Fitting a minibinder to the strands and loops of a DUF1801 protein

A binder at this site has to satisfy two kinds of chemistry together. Hydrophobic side chains offer surface to bury, but they lie among polar groups and stretches of backbone that need hydrogen-bond partners once water is pushed aside. The target is a DUF1801 domain-containing protein from Methanobacteriales, and the binder is a 64-residue helical protein. Every structure and every effect on binding described here comes from computation, not measurement.

Target sequence: MAERVKLDEYLGDYPRDIQILSRKLRDLILDIEPEFDEVIRWNNLTYGRGKMLMAIVIHKKHLNLEFANGRSLVESGFPLEGTGKNLRHLKILTEPDLESDLLRKIIKKIHRNRFK

Starting binder: MLTPEEKENLFGRILFSGLSDAAANMTEEEIKAEIRKRFEAKGVKVTDKEVEKYYKIYVDFELN

At the outset, L15 and F16 in the binder's first helix lie against target W42, with F16 also reaching N44, V57, E66 and L87, while binder N9 meets target N43. From the second helix, S20 touches target L87, and D21 and A24 meet the loop at T83 and G84. The fourth helix sets I57 on target W42 and F61 on M52 and L87, and its E62 hydrogen-bonds to the target backbone from K85 to L87. Each design is made from the template, meaning the best binder so far, and compared with it.

The first design combines N9Q and G12V, and predicted binding is reduced. Binder N9 hydrogen-bonds to the backbone of target N43; the longer glutamine gives that up and lies on W42. Valine also packs on W42, which glycine only grazed. Despite some new contacts elsewhere, binder F16 and I57 both lose the tryptophan. The new side chains may be displacing its existing partners, though neither edit can be blamed individually.

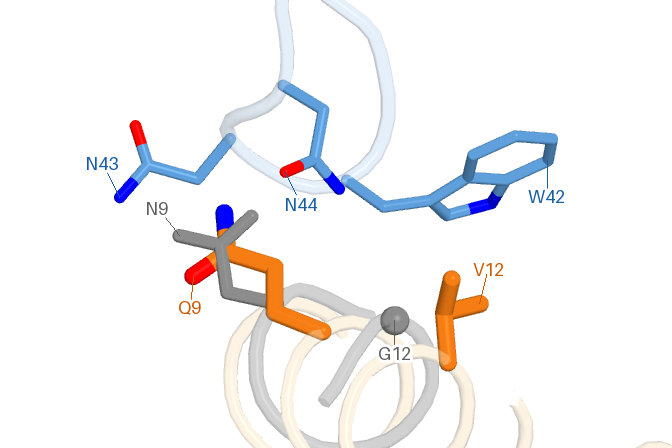
N9Q and G12V beside target W42, N43 and N44, with old side chains in gray, new ones in orange and target residues in blue. Each close-up shows one of several predicted models, with close polar atoms joined by dashes; the description keeps to bonds found in a majority of the models.

F16L leaves predicted binding essentially unchanged. Of the broad patch that phenylalanine covers, leucine keeps only target L87. Meanwhile binder N9 gains contact with W42 and binder R13 bonds to the backbone of target I58, although D21 loses a hydrogen bond to target T83. These shifts may offset one another, and the aromatic ring appears dispensable. The template keeps F16.

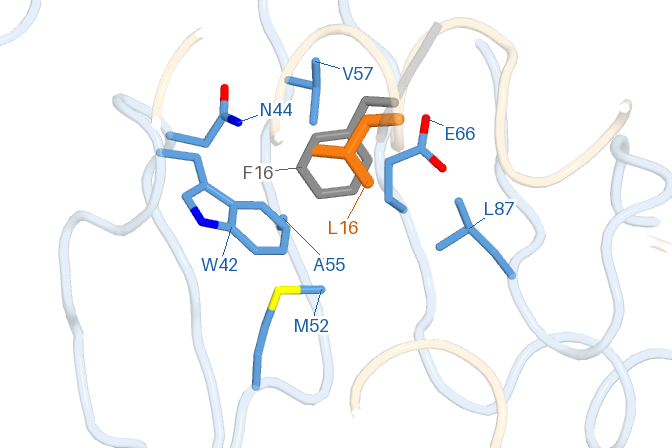
F16L with target W42, N44, V57, E66 and L87.

Pairing S20N with N64G gives a predicted loss. Asparagine touches target L87 as serine did, but brings a larger polar group against a hydrocarbon side chain. At the binder's C terminus, glycine loses the backbone hydrogen bond that N64 made to target K51, and binder F16 also comes away from W42. Either edit could be responsible.

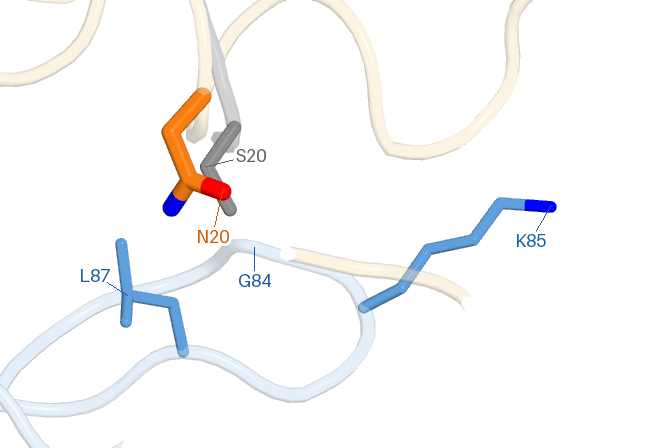
S20N near target G84, K85 and L87.

With S17R, predicted binding stays about the same. Serine at this first-helix position has no stable partner, whereas arginine is long enough to lie along target H59 and hydrogen-bond to the backbone of I58. The cost of ordering and partly desolvating a flexible, charged side chain may cancel the benefit. The edit is not adopted here.

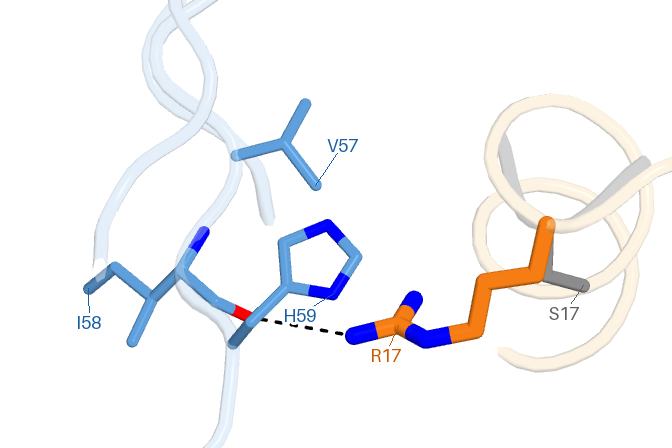
S17R alongside target V57, I58 and H59.

A24P is expected to reduce affinity. Alanine rests on target G84, and proline extends that contact to K85. Binder N9 and D21 also gain contacts, while F16 loses target N44. The contacts alone hardly explain the result, but proline lacks a backbone NH and may strain the second helix where it meets the target loop.

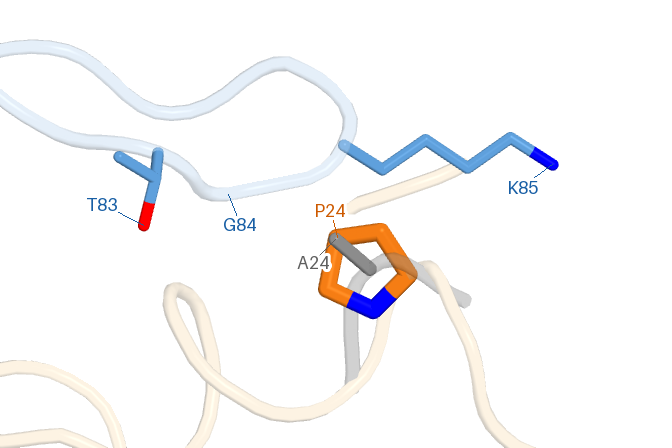
A24P against target T83, G84 and K85.

Near the binder's C terminus, L63F also brings a predicted loss. Leucine and phenylalanine both pack on target K85, and nothing else changes in the contacts, so the cause is unclear. Possibly leucine fits the slender aliphatic stem of a lysine better than a rigid ring does.

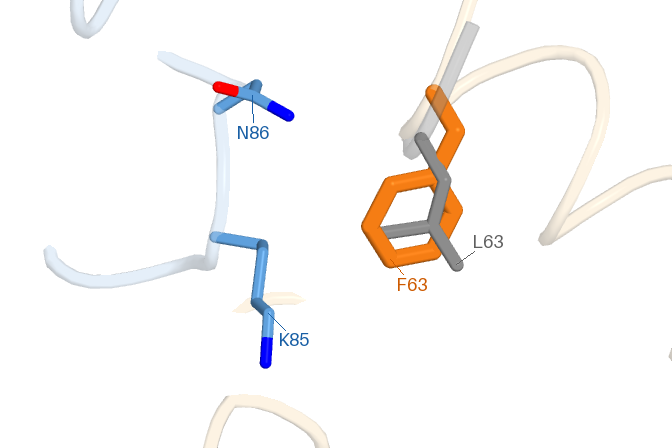
L63F next to target K85 and N86.

For S20M, predicted binding is sharply reduced. Serine sits against target L87, and with methionine the binder no longer takes up a reliable pose. Methionine would ordinarily be a good chemical match for leucine, so the likely difficulty is room: a long side chain here could hold the second helix off the target.

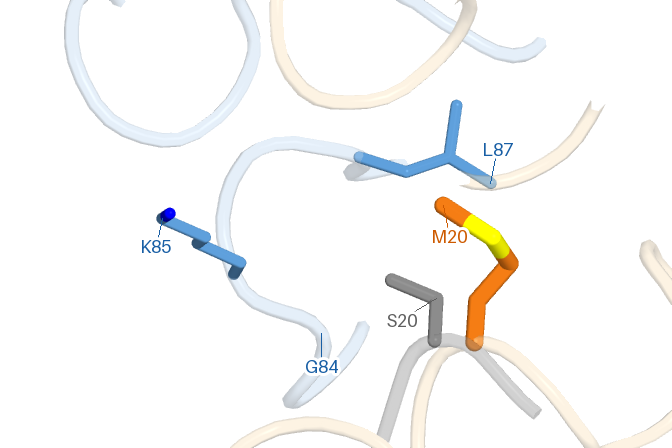
S20M beside target G84, K85 and L87.

The next design joins F16L and S17R, and predicted binding is improved. Leucine now touches both target W42 and L87. Arginine bonds to the I58 backbone and packs on H59 as it did alone, and also hydrogen-bonds to H59. Binder N9 adds packing on W42 and a hydrogen bond to the N43 side chain. Each edit was neutral by itself, so the gain belongs to the pair; perhaps the smaller residue at 16 lets the helix settle where its polar neighbors bond better. Both edits enter the template.

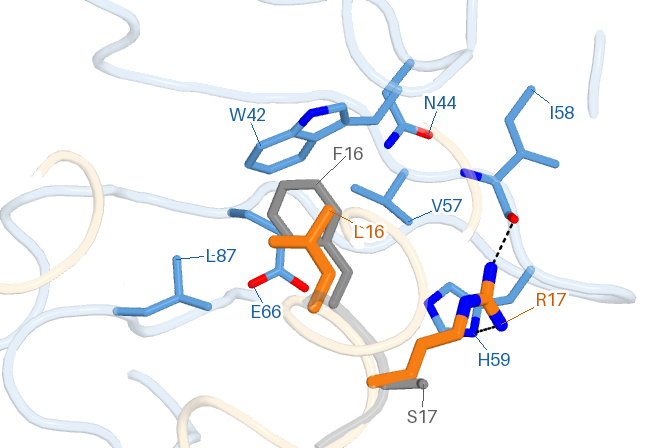
F16L and S17R with target W42, V57, I58, H59 and L87.

L15E produces a large predicted loss. Binder L15 packs on the indole of target W42, and with glutamate in its place no dependable complex emerges. The edit removes hydrophobic surface and offers the ring a carboxylate that is costly to strip of water, which probably accounts for the result.

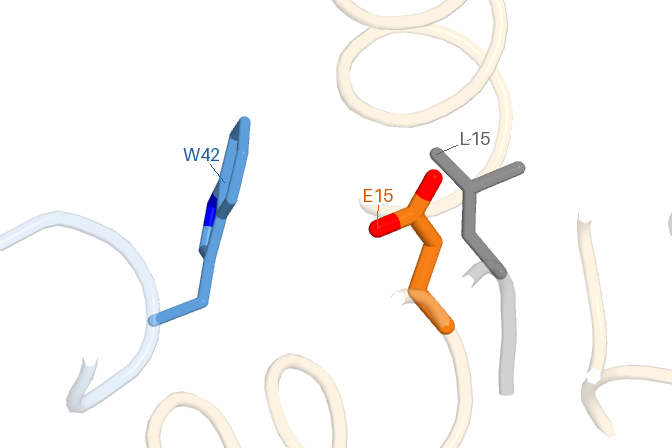
L15E beside target W42.

S20R is expected to reduce affinity severely. Where serine touched target L87, arginine leaves the binder without a convincing bound position. Methionine and arginine differ greatly in polarity yet give the same result, which points to their shared length as the problem.

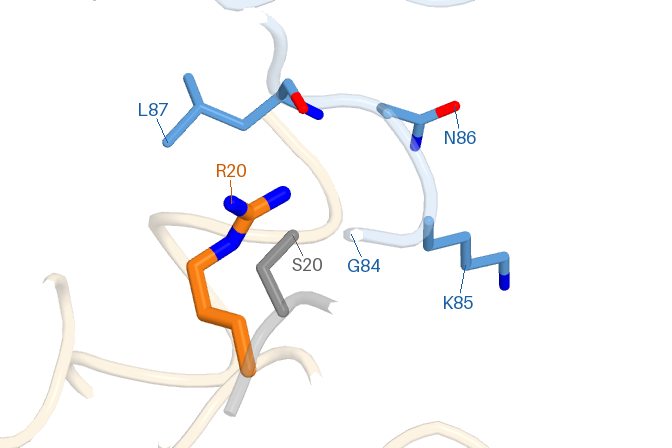
S20R near target G84, K85, N86 and L87.

With E62D, predicted binding falls steeply. In the template, the glutamate side chain hydrogen-bonds to the backbone of target N86 and L87. Aspartate keeps the N86 bonds and packs on K85, but no longer reaches L87, and binder L16 loses W42. The charge is identical and only a methylene is missing, so this loop seems to need a carboxylate delivered at a particular distance.

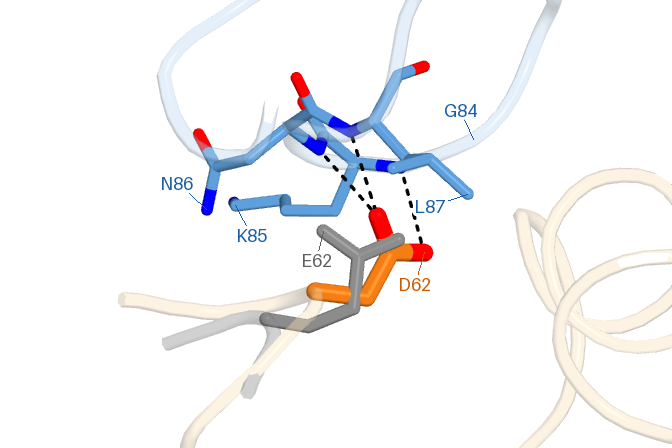
E62D at the target loop of G84, K85, N86 and L87.

I57V together with E62K causes a large predicted loss, and no trustworthy pose remains. Valine shortens a binder side chain that packed on target W42. Lysine puts a positive hydrogen-bond donor where glutamate accepted bonds from the backbone of target N86 and L87. The aspartate result makes E62K the stronger suspect, but this design cannot separate the two edits.

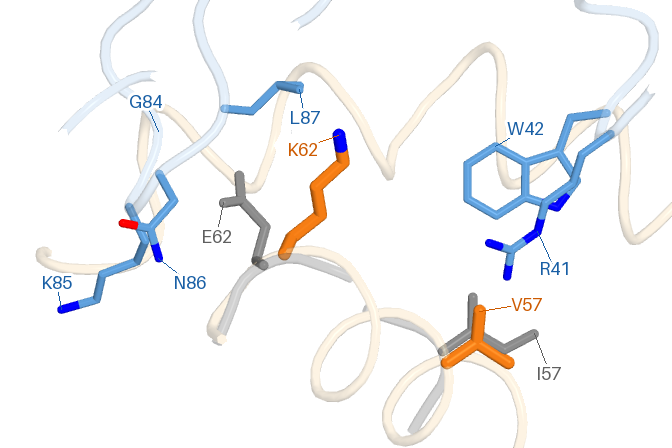
E62K and I57V, laid onto the template's pose, with target W42, K85, N86 and L87.

R17Y reduces predicted binding. Tyrosine still bonds to the backbone of target I58 and packs on H59, and it adds packing on V57, but arginine's hydrogen bond to H59 is gone. That bond may matter in this template, or arginine's flexibility and charge may suit the spot better. The extra aromatic packing does not compensate.

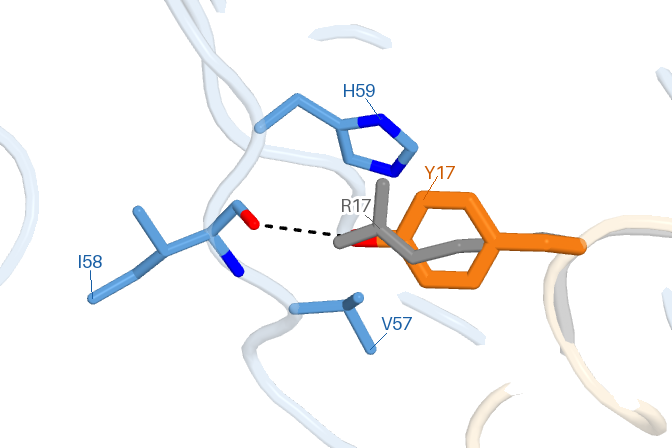
R17Y alongside target V57, I58 and H59.

A24I is expected to weaken affinity greatly. In the template, alanine lies on target G84 and its backbone hydrogen-bonds to K85; with isoleucine, the binder cannot be placed with confidence. Glycine lets a partner come very close to the main chain, and a bulky, branched residue probably prevents that approach. Like the proline result, this suggests that position 24 is best left small and helix-friendly.

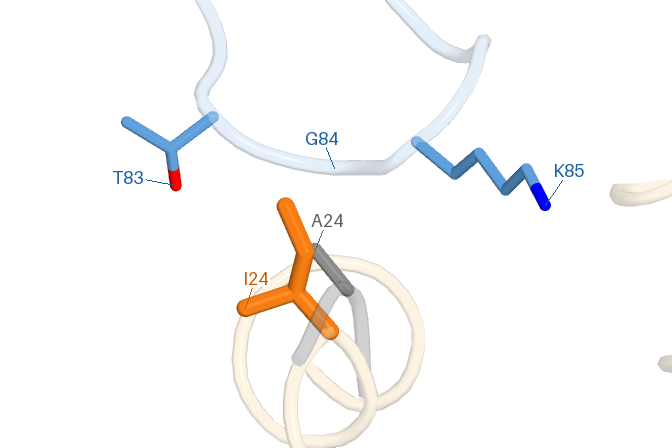
A24I against target T83, G84 and K85.

F61L leads to a large predicted loss. Phenylalanine spans target W42, M52 and L87, and leucine keeps the first two but misses L87. In the first helix, binder L15 and L16 both lose W42 and N9 loses its hydrogen bond to N43, with only scattered gains in return. The ring at 61 seems to hold the hydrophobic cluster together. The same substitution was tolerated at 16, so the two phenylalanines evidently do different jobs.

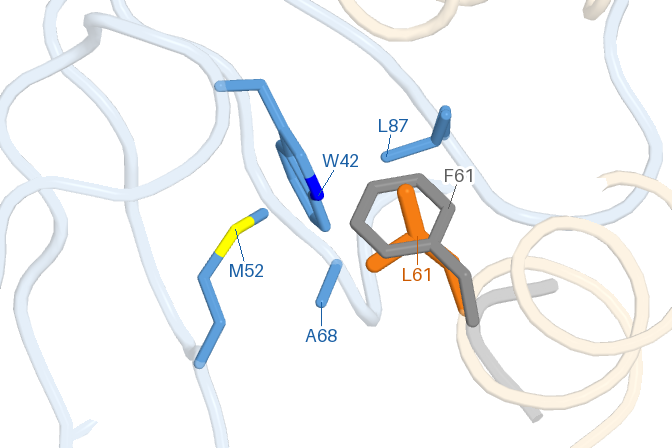
F61L among target W42, M52, A68 and L87.

With S20A, predicted binding is improved. Alanine packs on target L87 just as serine did, while binder E62 gains a hydrogen bond to the K85 backbone and packing on N86. Removing the hydroxyl leaves a small, nonpolar, helix-favoring residue that may let the loop sit closer. That reading also fits the losses in the designs with asparagine, methionine and arginine here. A20 is carried forward.

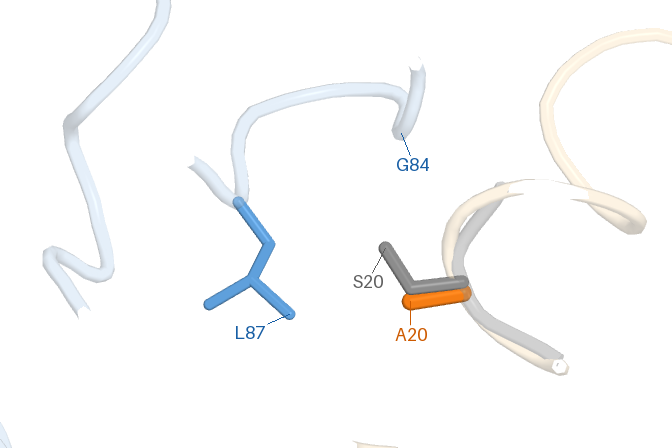
S20A beside target G84 and L87.

Combining N9V and G12E sharply reduces predicted binding, and the complex has no well-defined pose. Binder N9 packed on target W42 and N43 and hydrogen-bonded to N43, a bond that valine's side chain cannot make. Glutamate brings bulk and charge to where glycine barely brushed W42. As in the earlier design that changed both positions, their separate effects are unknown.

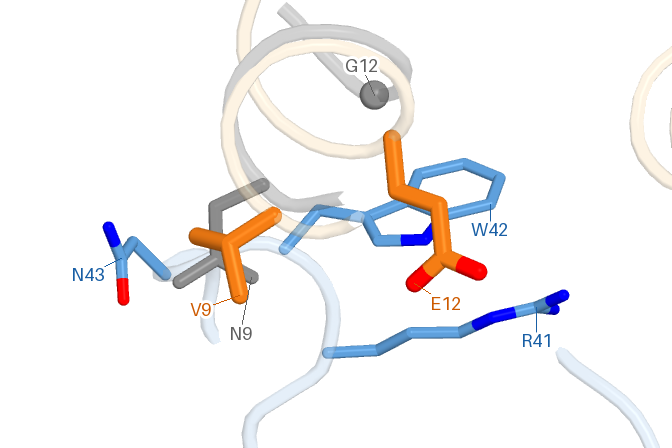
N9V and G12E, laid onto the template's pose, with target R41, W42 and N43.

R13Q gives a predicted gain. Arginine at 13 has no steady partner in the template, whereas glutamine hydrogen-bonds to the backbone of target W42 and to N44. Its shorter, neutral side chain can both donate and accept, which plausibly suits these nearby polar groups. Binder D21 adds a backbone hydrogen bond to target T83, and R17 gives up its packing on H59. The edit joins the template.

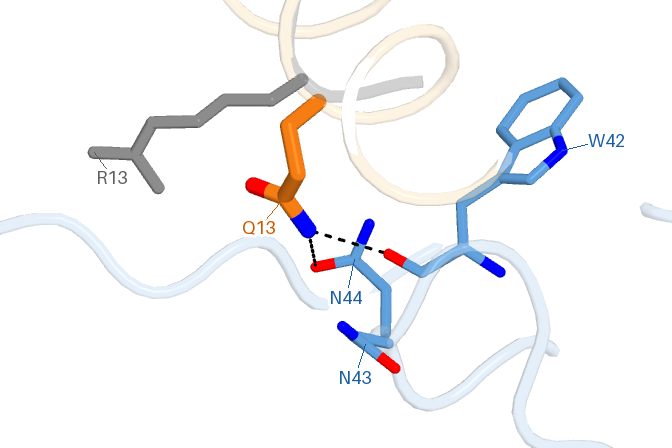
R13Q with target W42, N43 and N44.

That design is the best overall. It carries R13Q, F16L, S17R and S20A, has a confidently modelled interface, and is predicted to bind far better than the starting binder.

Final binder: MLTPEEKENLFGQILLRGLADAAANMTEEEIKAEIRKRFEAKGVKVTDKEVEKYYKIYVDFELN

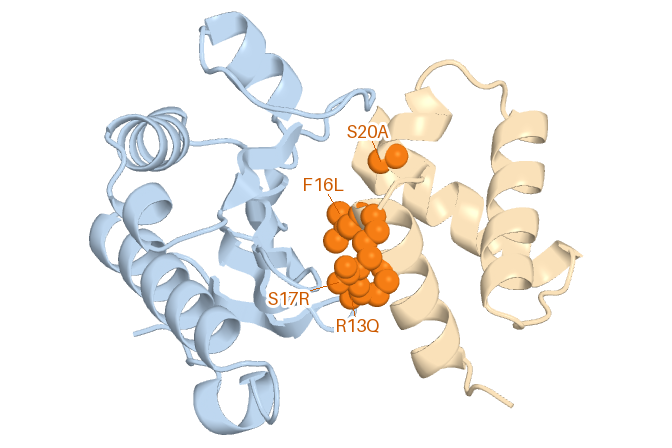
The final complex, with the target in pale blue, the binder in pale orange and the side chains that differ from the start as orange spheres.

The predictions favor a binder that covers target W42, M52 and L87 with a hydrophobic cluster. Binder L15, L16, I57 and F61 supply it, with the aromatic ring retained at 61 and leucine preferred at 16 when arginine is at 17. Around that cluster, they favor polar side chains of matching reach: E62 for the target backbone from K85 to L87, Q13 for the W42 backbone and N44, and R17 for the I58 backbone. D21 bonds to the backbone of target T83 and G84 and N9 to N43, though neither was edited alone. Binder positions 20 and 24, facing target L87 and G84, do best as alanine, and leucine is preferred to phenylalanine at 63, against K85.

The changes to avoid, by the same predictions, are bulk at 20 or 24, proline at 24, a carboxylate at 15, tyrosine at 17, and a shorter side chain at 61 or 62. N9 and G12 are safest kept as a pair. On this surface, added size or an extra contact is not enough; the modelled gains come with side chains that fit the available space and place their polar groups within reach of a partner.